Side-chain replacements in a minibinder against Suppressor of IKBKE 1

The target was Suppressor of IKBKE 1 from Toxocara canis, possibly a single domain of it.

Target sequence: LEDLRREVRELSCELQDAKDLLFSERSLRESTLSAEALAVIELSDQITMYCAQISQIRALLNDVSTLKRYQIEKIKHI

Starting binder: SSLAATLLNLALLDELESAILDGVSLLERAGASPAEMKEYGDALRPFMQRVIEIYEAAMRGEDSPEKVEEVRSIIRQVKATAERIAARN

Here is the predicted structure of the unmutated complex.
């Protein structure tokens, strides 16, 4: 009877160890996937910001070009 | 002429944007990890800050041939950064 009780306790420990291992593996995988998603979102946000900055500079340069053309046209009529 | 200079700077901005986006594509094809992709985006931050400073100064009339060459150097550095990171894969 004592041998059976010992065996049951040993099996219960082994089951708990297996559960702890599976939980640890699942938690690591979920953390890894979450970190990967955040990195992709952060890169996408950075690239969007850089392209927006370029677009703002481009718009300013276009406005300057328009003003210079207008000023040149006025000088021709003096 | 100042119109010719403006058209040159517009072309350089197009080249810079293309280099940035081509770098993303290169890293994707190379199988770059998410951490390597973040490294690329972070490395571009000081380059973009300098480009903004150059063109803000140009709006105040503080342009020069040296600043144009600096933008060309930045474009080359963007390309080299993507290639360096891609080569790890």
């Amino acid at each position: 009877l004592e041998d059976l009780r010992r065996e049951v306790r040993e099996l219960s420990c082994e089951l708990q160890d297996a559960k702890d291992l599976l939980f640890s593996e699942r938690s690591l995988r979920e953390s890894t996937l979450s970190a990967e998603a955040l990195a992709v979102i952060e890169l996408s946000d950075q690239i969007t910001m850089y392209c927006a900055q370029i677009s703002q500079i481009r718009a300013l340069l276009n406005d300057v070009s328009t003003l210079k053309r207008y000023q040149i046209e006025k000088i021709k009529h003096i | 002429s100042s119109l010719a200079a403006t058209l040159l700077n517009l072309a350089l901005l197009d080249e810079l944007e293309s280099a940035i986006l081509d770098g993303v594509s290169l890293l994707e094809r190379a199988g770059a990890s998410p951490a390597e992709m973040k490294e690329y985006g972070d490395a571009l931050r000081p380059f973009m800050q300098r480009v903004i400073e150059i063109y803000e100064a140009a709006m105040r009339g503080e342009d020069s041939p040296e600043k144009v060459e600096e933008v060309r150097s930045i474009i080359r550095q963007v390309k080299a950064t993507a290639e360096r990171i891609a080569a790890r894969n």

All structures and effects described here came from comparing predictions, not from measurements.

Step 1. Leu16Val/Tyr55Gln replaced binder residues on helices 1 and 2 that rested against the target's Ile54 and Ile57, respectively. The variant was predicted to bind more loosely than the starting design, which remained the working design. The binder shifted: Val16 only grazed target Val64, while Gln55 met target Leu67 and hydrogen-bonded to Gln71. Less hydrophobic bulk may have loosened the original placement.

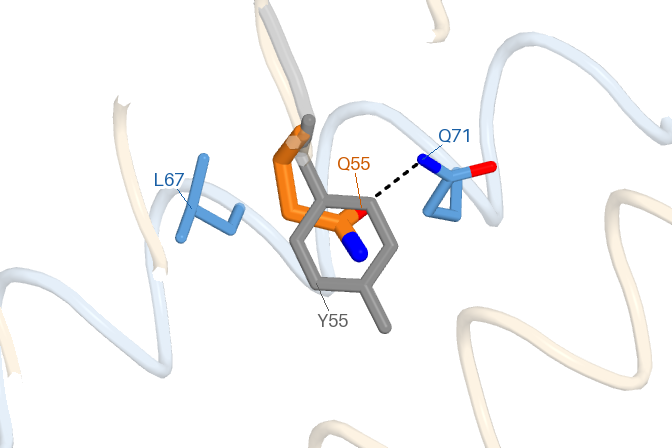
Tyr55Gln near target Leu67 and Gln71, with the old binder overlaid on the new pose (old side chain gray, new orange, target residues blue). The close-ups each come from a single predicted structure, whose polar contacts are dashed; the text follows the consensus of the predictions, so the two can differ.

Step 2. Thr6Leu/Met37Gln changed a helix 1 contact with target Leu61 and a helix 2 contact with target Leu43. A probable impairment, the pair was dropped. Leu6 lay against target Ser65, Gln37 still touched Leu43, and binder Leu21 reached target Cys51. Polar glutamine may have suited Leu43 less well than methionine did.

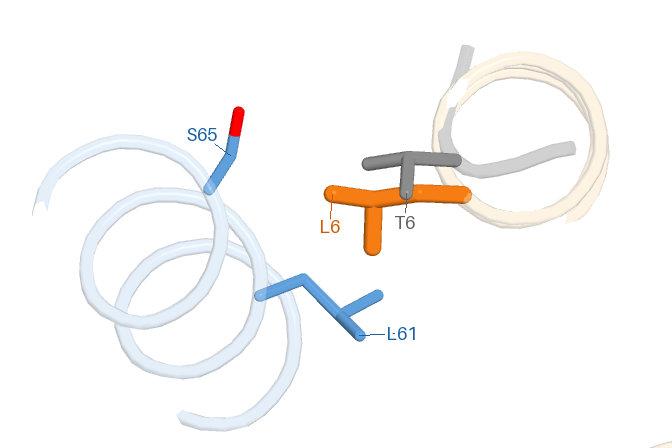
Thr6Leu near target Leu61 and Ser65, with the old binder overlaid on the new pose.

Step 3. Glu17Asp/Ile20Trp altered helix 1, where Glu17 touched target Ile54 and formed a salt bridge with Arg58, and Ile20 brushed target Ile47, Tyr50 and Ile54. Predicted binding deteriorated sharply, and the pair was rejected. The binder could not be placed reliably, so any explanation is tentative: aspartate may have been too short, or tryptophan too bulky.

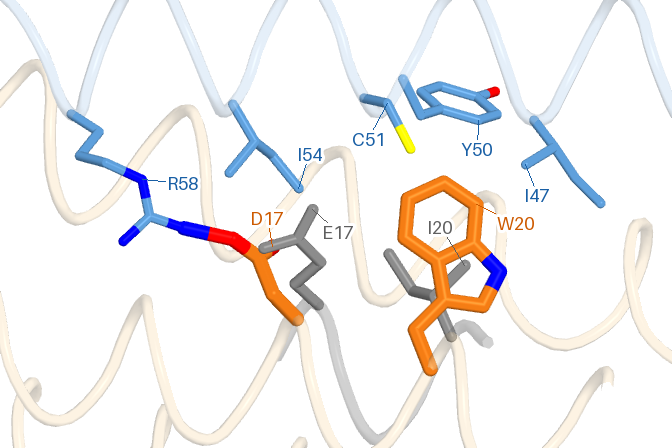
Ile20Trp and Glu17Asp with target Ile47, Tyr50, Cys51, Ile54 and Arg58.

Step 4. Leu10Val/Glu17Phe combined another change at Glu17 with one at Leu10, which lay against target Arg58, Leu61 and Asn62. The prediction was strongly unfavorable, so the working design stood. Again no dependable arrangement emerged. Valine has less reach than leucine, and a rigid ring may have fitted poorly at position 17.

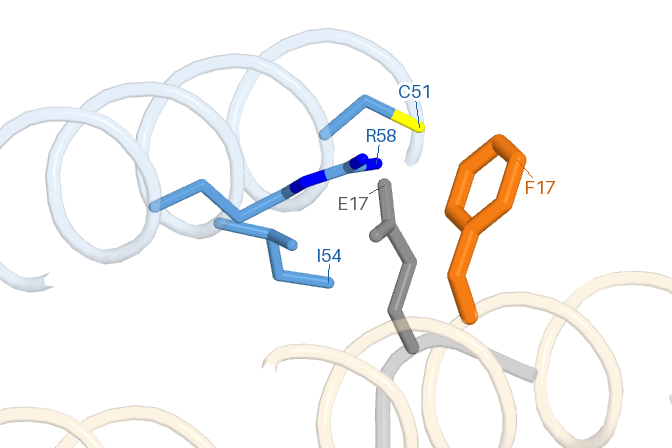
Glu17Phe with target Cys51, Ile54 and Arg58.

Step 5. Leu16Met/Glu17Val replaced two binder neighbors that both touched target Ile54, Glu17 also pairing with Arg58. The predicted effect was much weaker binding, and neither was kept. The binder's placement was uncertain. Three poor variants now shared the loss of Glu17, suggesting that its long, flexible side chain mattered, although each carried a second replacement.

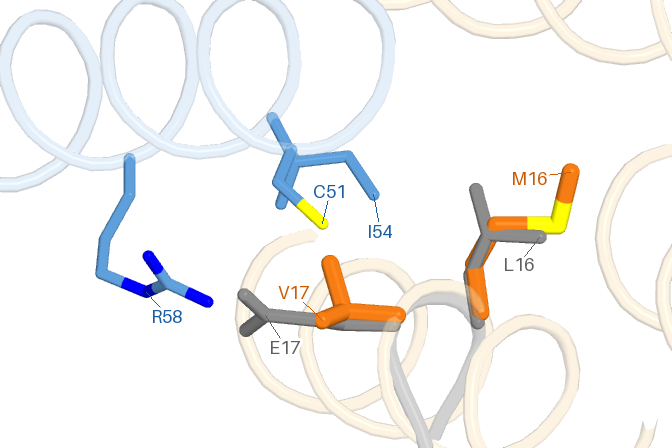
Glu17Val and Leu16Met near target Cys51, Ile54 and Arg58, with the variant overlaid on the earlier pose.

Step 6. Lys38Arg/Glu56Gln changed helix 2, where Lys38 formed a salt bridge with target Glu42 and Glu56 had no consistent partner. The variant was predicted to engage the target more strongly and became the working design. Arg38 kept the bridge, Gln56 stayed free, and binder Pro34 and Met37 gained contact with target Ala39, Met37 also with Val40. Arginine's broader charged group may have seated this end better, though removing the charge at 56 could also have helped.

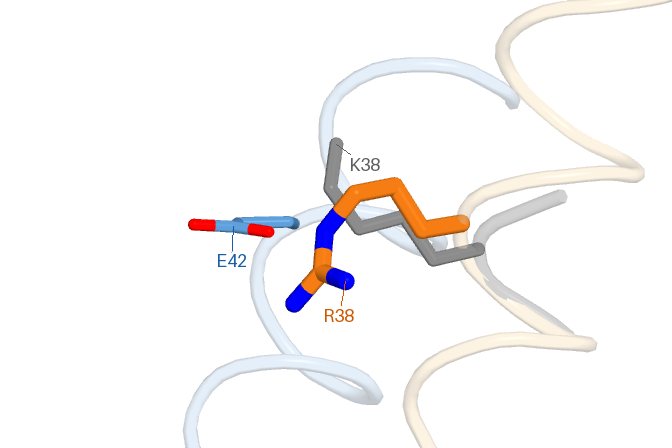
Lys38Arg with target Glu42.

Step 7. Thr6Leu/Asn9Glu replaced two helix 1 residues beside target Leu61, which Thr6 contacted and Asn9 only skimmed. Binding was predicted to be looser, and the pair was set aside. Leu6 reached target Val64, Ser65 and Lys68, but the contacts just gained with Ala39 and Val40 disappeared. Glu9 still skimmed Leu61, and a charge beside that hydrophobic residue may have been costly.

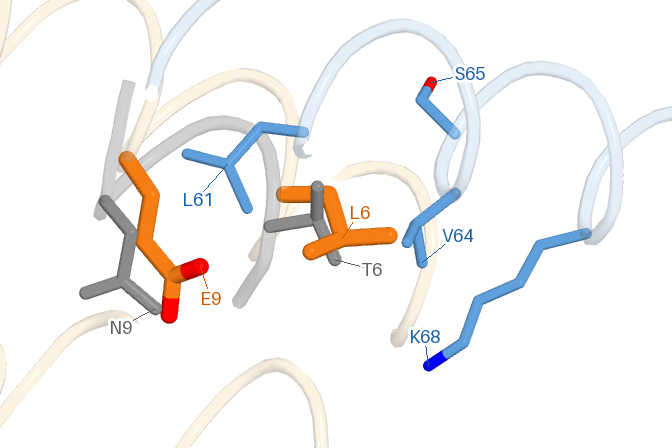
Thr6Leu and Asn9Glu with target Leu61, Val64, Ser65 and Lys68.

Step 8. Met48Gln/Met59Glu removed two helix 2 methionines, the first resting on target Tyr50 and Ile54, the second on Leu60 and Leu61. This was a probable major impairment and went no further. The binder moved, with Gln48 touching target Leu60 and Asp63 and hydrogen-bonding to the Leu60 backbone, and Glu59 pairing with target Lys74. These polar links apparently could not repay the lost hydrophobic packing.

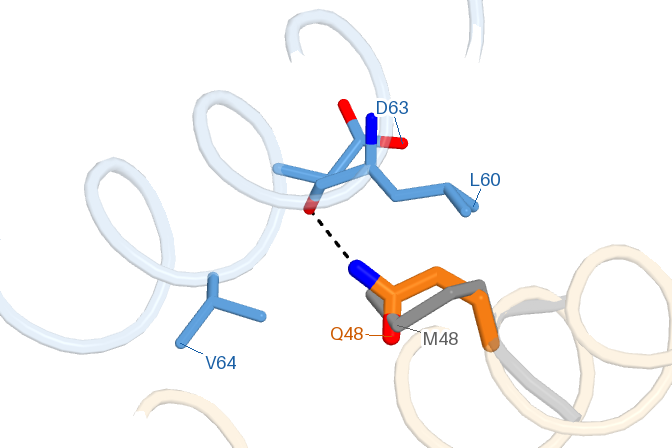
Met48Gln near target Leu60, Asp63 and Val64, with the old binder overlaid on the new pose.

Step 9. Gly41Glu/Leu44Glu changed two helix 2 residues at target Tyr50: Gly41 hydrogen-bonded to it through the backbone, and Leu44 leaned on it. Modelled binding deteriorated greatly, and the pair was discarded. No trustworthy complex emerged. Burying two carboxylates against a largely nonpolar surface would plausibly be expensive.

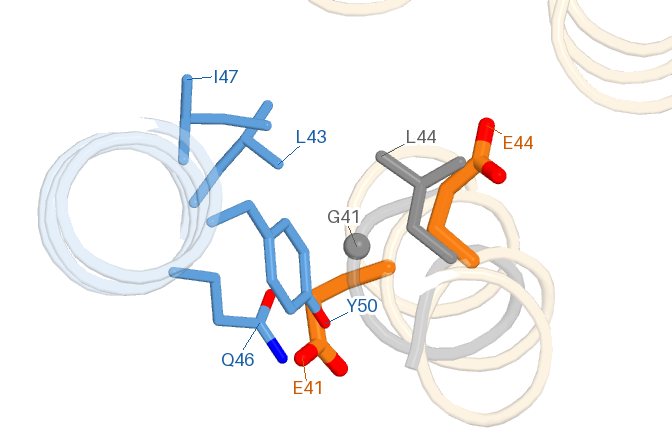
Gly41Glu and Leu44Glu near target Leu43, Gln46, Ile47 and Tyr50, with the variant overlaid on the earlier pose.

Step 10. Ser2Leu/Leu16Met replaced a binder loop serine, hydrogen-bonded to target Lys68, and the leucine on target Ile54. The computed effect was unfavorable, leaving the working design unchanged. Leu2 found no lasting partner, Met16 still met Ile54, and binder Met37 lost target Ala39 and Val40. The missing hydrogen bond or a poorer fit at 16 could have been responsible.

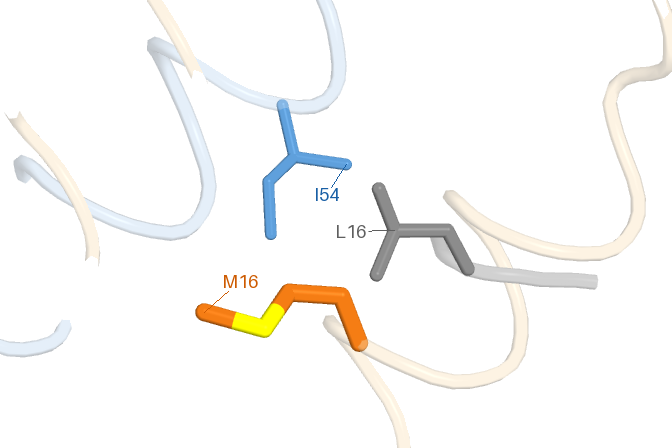
Leu16Met with target Ile54.

Step 11. Gly41Leu/Leu44Trp enlarged the two binder residues at target Tyr50. Binding was expected to weaken, so neither was retained. Leu41 touched target Leu43, Gln46 and Ile47, with backbone hydrogen bonds to Gln46 and Tyr50, and Trp44 stayed on Tyr50. Binder Arg38 gained target Leu43, but binder Ile20 lost Ile47 and Pro34 lost Glu36 and Ala39. The added bulk may have pushed neighbors away.

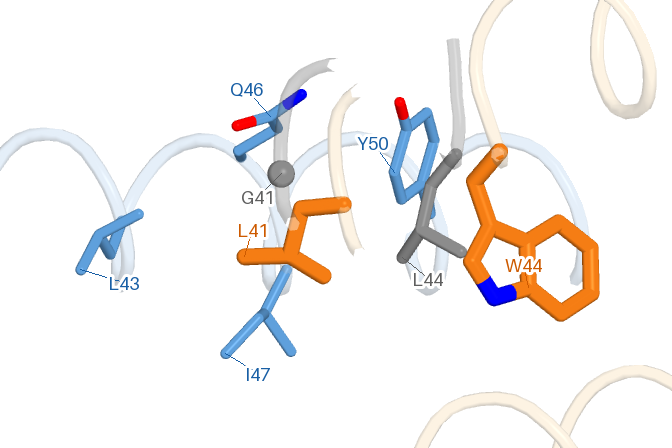
Gly41Leu and Leu44Trp with target Leu43, Gln46, Ile47 and Tyr50.

Step 12. Thr6Ile/Leu16Phe changed the helix 1 contacts with target Leu61 and Ile54. In the prediction, this variant engaged the target far less strongly, and it was abandoned. Ile6 reached target Val64, Ser65 and Lys68, and Phe16 stayed on Ile54, but binder Ile20 lost Ile47 and Met37 lost Ala39 and Val40. Position 16 may have needed leucine's particular shape.

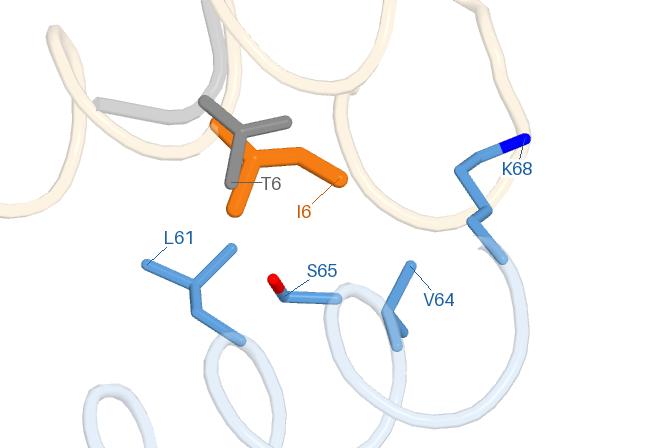
Thr6Ile near target Leu61, Val64, Ser65 and Lys68, with the old binder overlaid on the new pose.

Step 13. Leu10Ile/Leu16Ala replaced binder leucines lying against target Arg58 and Leu61, and against Ile54, respectively. Computed binding was much looser, and the working design stood. Ile10 kept both partners, whereas Ala16 made no regular contact and binder Met37 lost target Ala39. Uncovering Ile54 offered the simplest explanation, though isoleucine's branching near the backbone may have contributed.

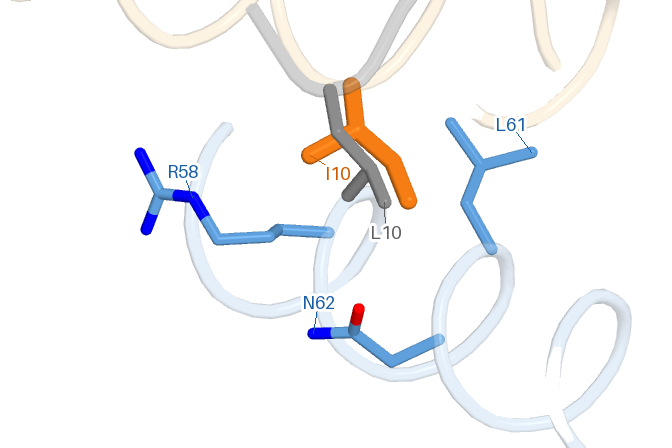
Leu10Ile with target Arg58, Leu61 and Asn62.

Step 14. Leu10Met/Glu28Leu changed the same contact with target Arg58 and Leu61, plus a helix 1 glutamate with no stable partner. A probable improvement, it became the working design. Met10 held both partners and added target Asn62, while binder Thr6 lost Leu61. Flexible methionine may have fitted this patch better; Leu28 made no steady contact, but an indirect benefit could not be excluded.

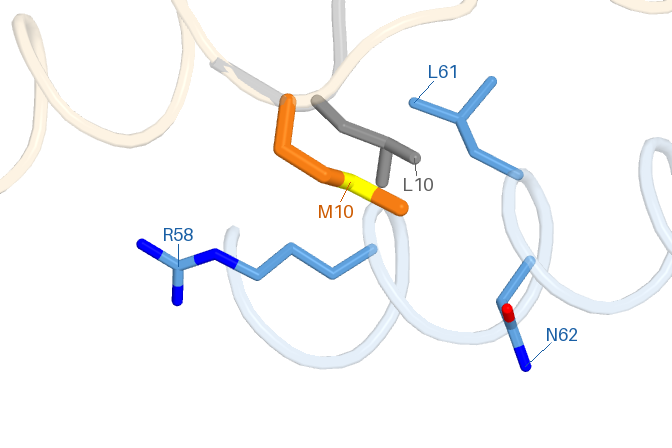
Leu10Met with target Arg58, Leu61 and Asn62.

Step 15. Val24Trp/Ile52Phe put aromatic rings at binder positions touching target Ile47 and Gln53, respectively. Predicted binding deteriorated steeply, and the pair was rejected. Trp24 spread over target Leu43, Ser44 and Ile47, and Phe52 switched to Ile57. Elsewhere the binder gained Cys51, Val40 and Leu43 contacts, while its Met37 lost Ala39. These mostly added contacts did not explain the decline.

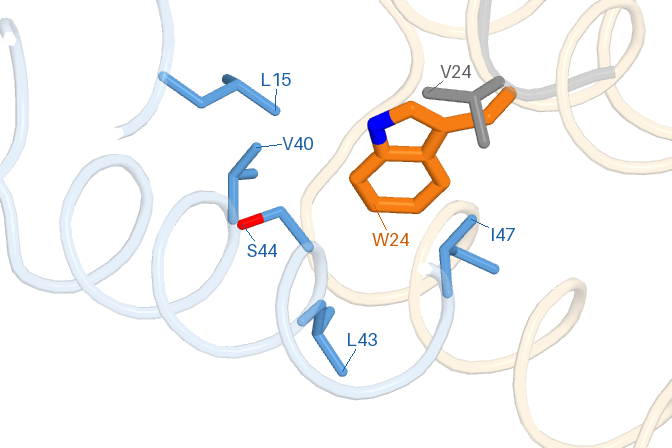
Val24Trp near target Leu15, Val40, Leu43, Ser44 and Ile47, with the old binder overlaid on the new pose.

Step 16. Met10Tyr/Glu69Asp replaced the binder methionine on target Arg58, Leu61 and Asn62, and a helix 3 residue without a steady partner. The predicted effect was neutral, so the working design was retained. Tyr10 touched Leu61 and hydrogen-bonded to the Arg58 backbone, perhaps offsetting lost packing. Asp69 remained uninvolved.

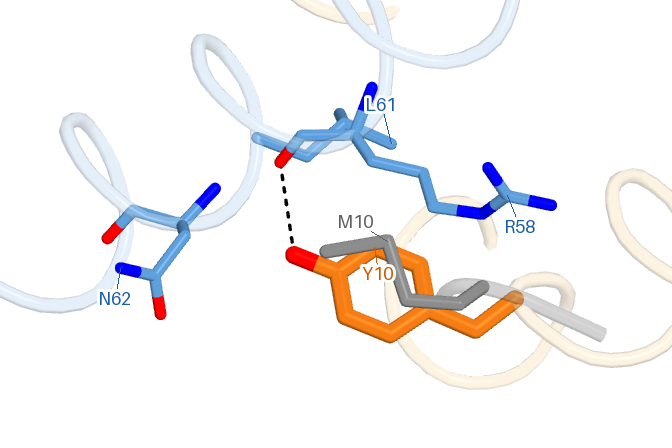
Met10Tyr with target Arg58, Leu61 and Asn62.

Step 17. Leu44Phe/Val51Ala changed helix 2, where Leu44 rested on target Tyr50 and Val51 grazed Ile57. The modelled result was far weaker binding, and the pair was dropped. The binder had no convincing placement. Every variant lacking Leu44 had fared poorly, hinting at a need for a medium-sized aliphatic side chain, though Ala51 might also have left a cavity.

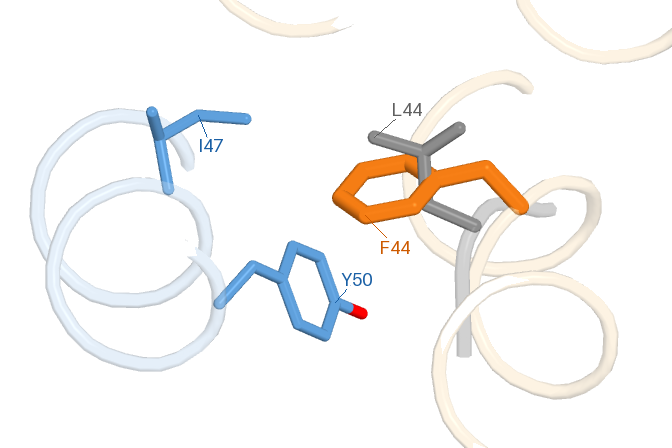
Leu44Phe near target Ile47 and Tyr50, with the variant overlaid on the earlier pose.

Step 18. Thr6Leu/Tyr55Met replaced binder Thr6, by now without a steady contact, and Tyr55, which lay on target Ile57 and Leu61. The variant was predicted to engage the target more strongly and became the working design. Leu6 reached target Val64, Ser65 and Lys68, and Met55 kept both partners. Binder Leu3 gained Ser65, Leu21 gained Cys51, and Asp14 settled against Arg58, although Glu17 lost its salt bridge. Because Thr6Leu had appeared in two poorer variants, its value probably depended on context, or Met55 supplied the gain.

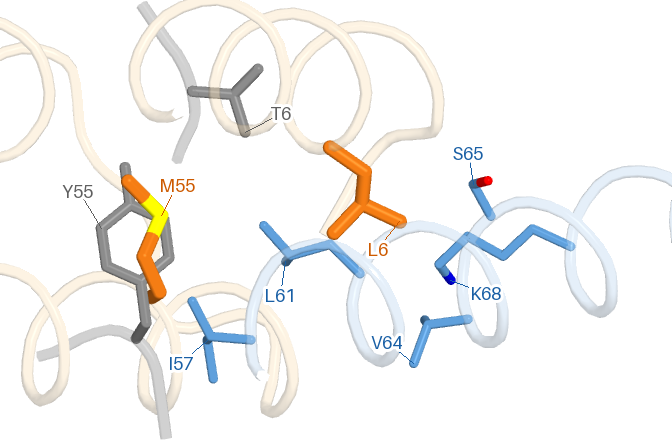
Tyr55Met and Thr6Leu with target Ile57, Leu61, Val64, Ser65 and Lys68.

Step 19. Asn9Met/Gly41Leu changed the binder's glancing contact with target Leu61 and the glycine hydrogen-bonded to target Tyr50. Predicted binding was on par with that of the working design, which stayed. Met9 still only brushed Leu61. Leu41 covered target Leu43, Gln46, Ile47 and Tyr50, hydrogen-bonding through the backbone to Gln46 and Tyr50. The neighboring gains and losses of step 11 recurred, suggesting that Leu41 traded contacts and that Trp44 had caused that earlier decline.

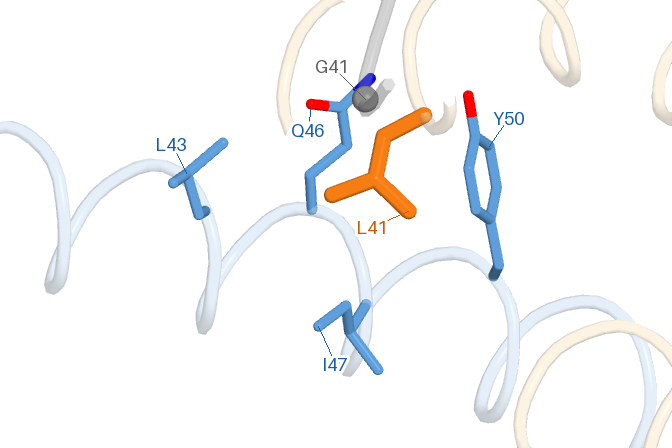
Gly41Leu with target Leu43, Gln46, Ile47 and Tyr50.

The best design came from step 18 and carried Thr6Leu/Leu10Met/Glu28Leu/Lys38Arg/Tyr55Met/Glu56Gln. It had a confidently modelled interface and was predicted to bind far better than the start.

Final binder: SSLAALLLNMALLDELESAILDGVSLLLRAGASPAEMREYGDALRPFMQRVIEIMQAAMRGEDSPEKVEEVRSIIRQVKATAERIAARN

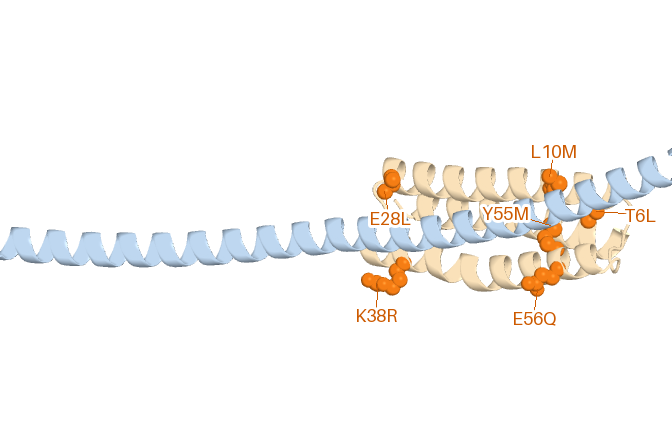
The final complex, with the target pale blue, the binder pale orange and the replaced side chains as orange spheres.

The predictions favored two binder helices covering the target's hydrophobic stripe, from Leu43 through Ile47, Tyr50, Ile54, Ile57 and Leu61 to Val64. Aliphatic side chains and methionines carried this interface: binder Leu6, Met10, Leu13, Leu16, Ile20 and Val24 on helix 1, and Met37, Leu44, Met48, Ile52, Met55 and Met59 on helix 2. Among polar contacts, binder Asp14 paired with target Arg58, Asp42 with Gln46, and the backbone at 41 and 45 with Tyr50. Glutamate remained preferable at binder position 17 and arginine was retained at 38, although neither salt bridge persisted in the final model.

Since replacements came in pairs, single-position lessons remained inferences. The predictions tolerated tyrosine at binder position 10 and leucine at 41. They disfavored replacing Leu16, Glu17 or Leu44, putting polar groups on the hydrophobic stripe, and adding large rings at 20, 24 or 52, even where that added contacts.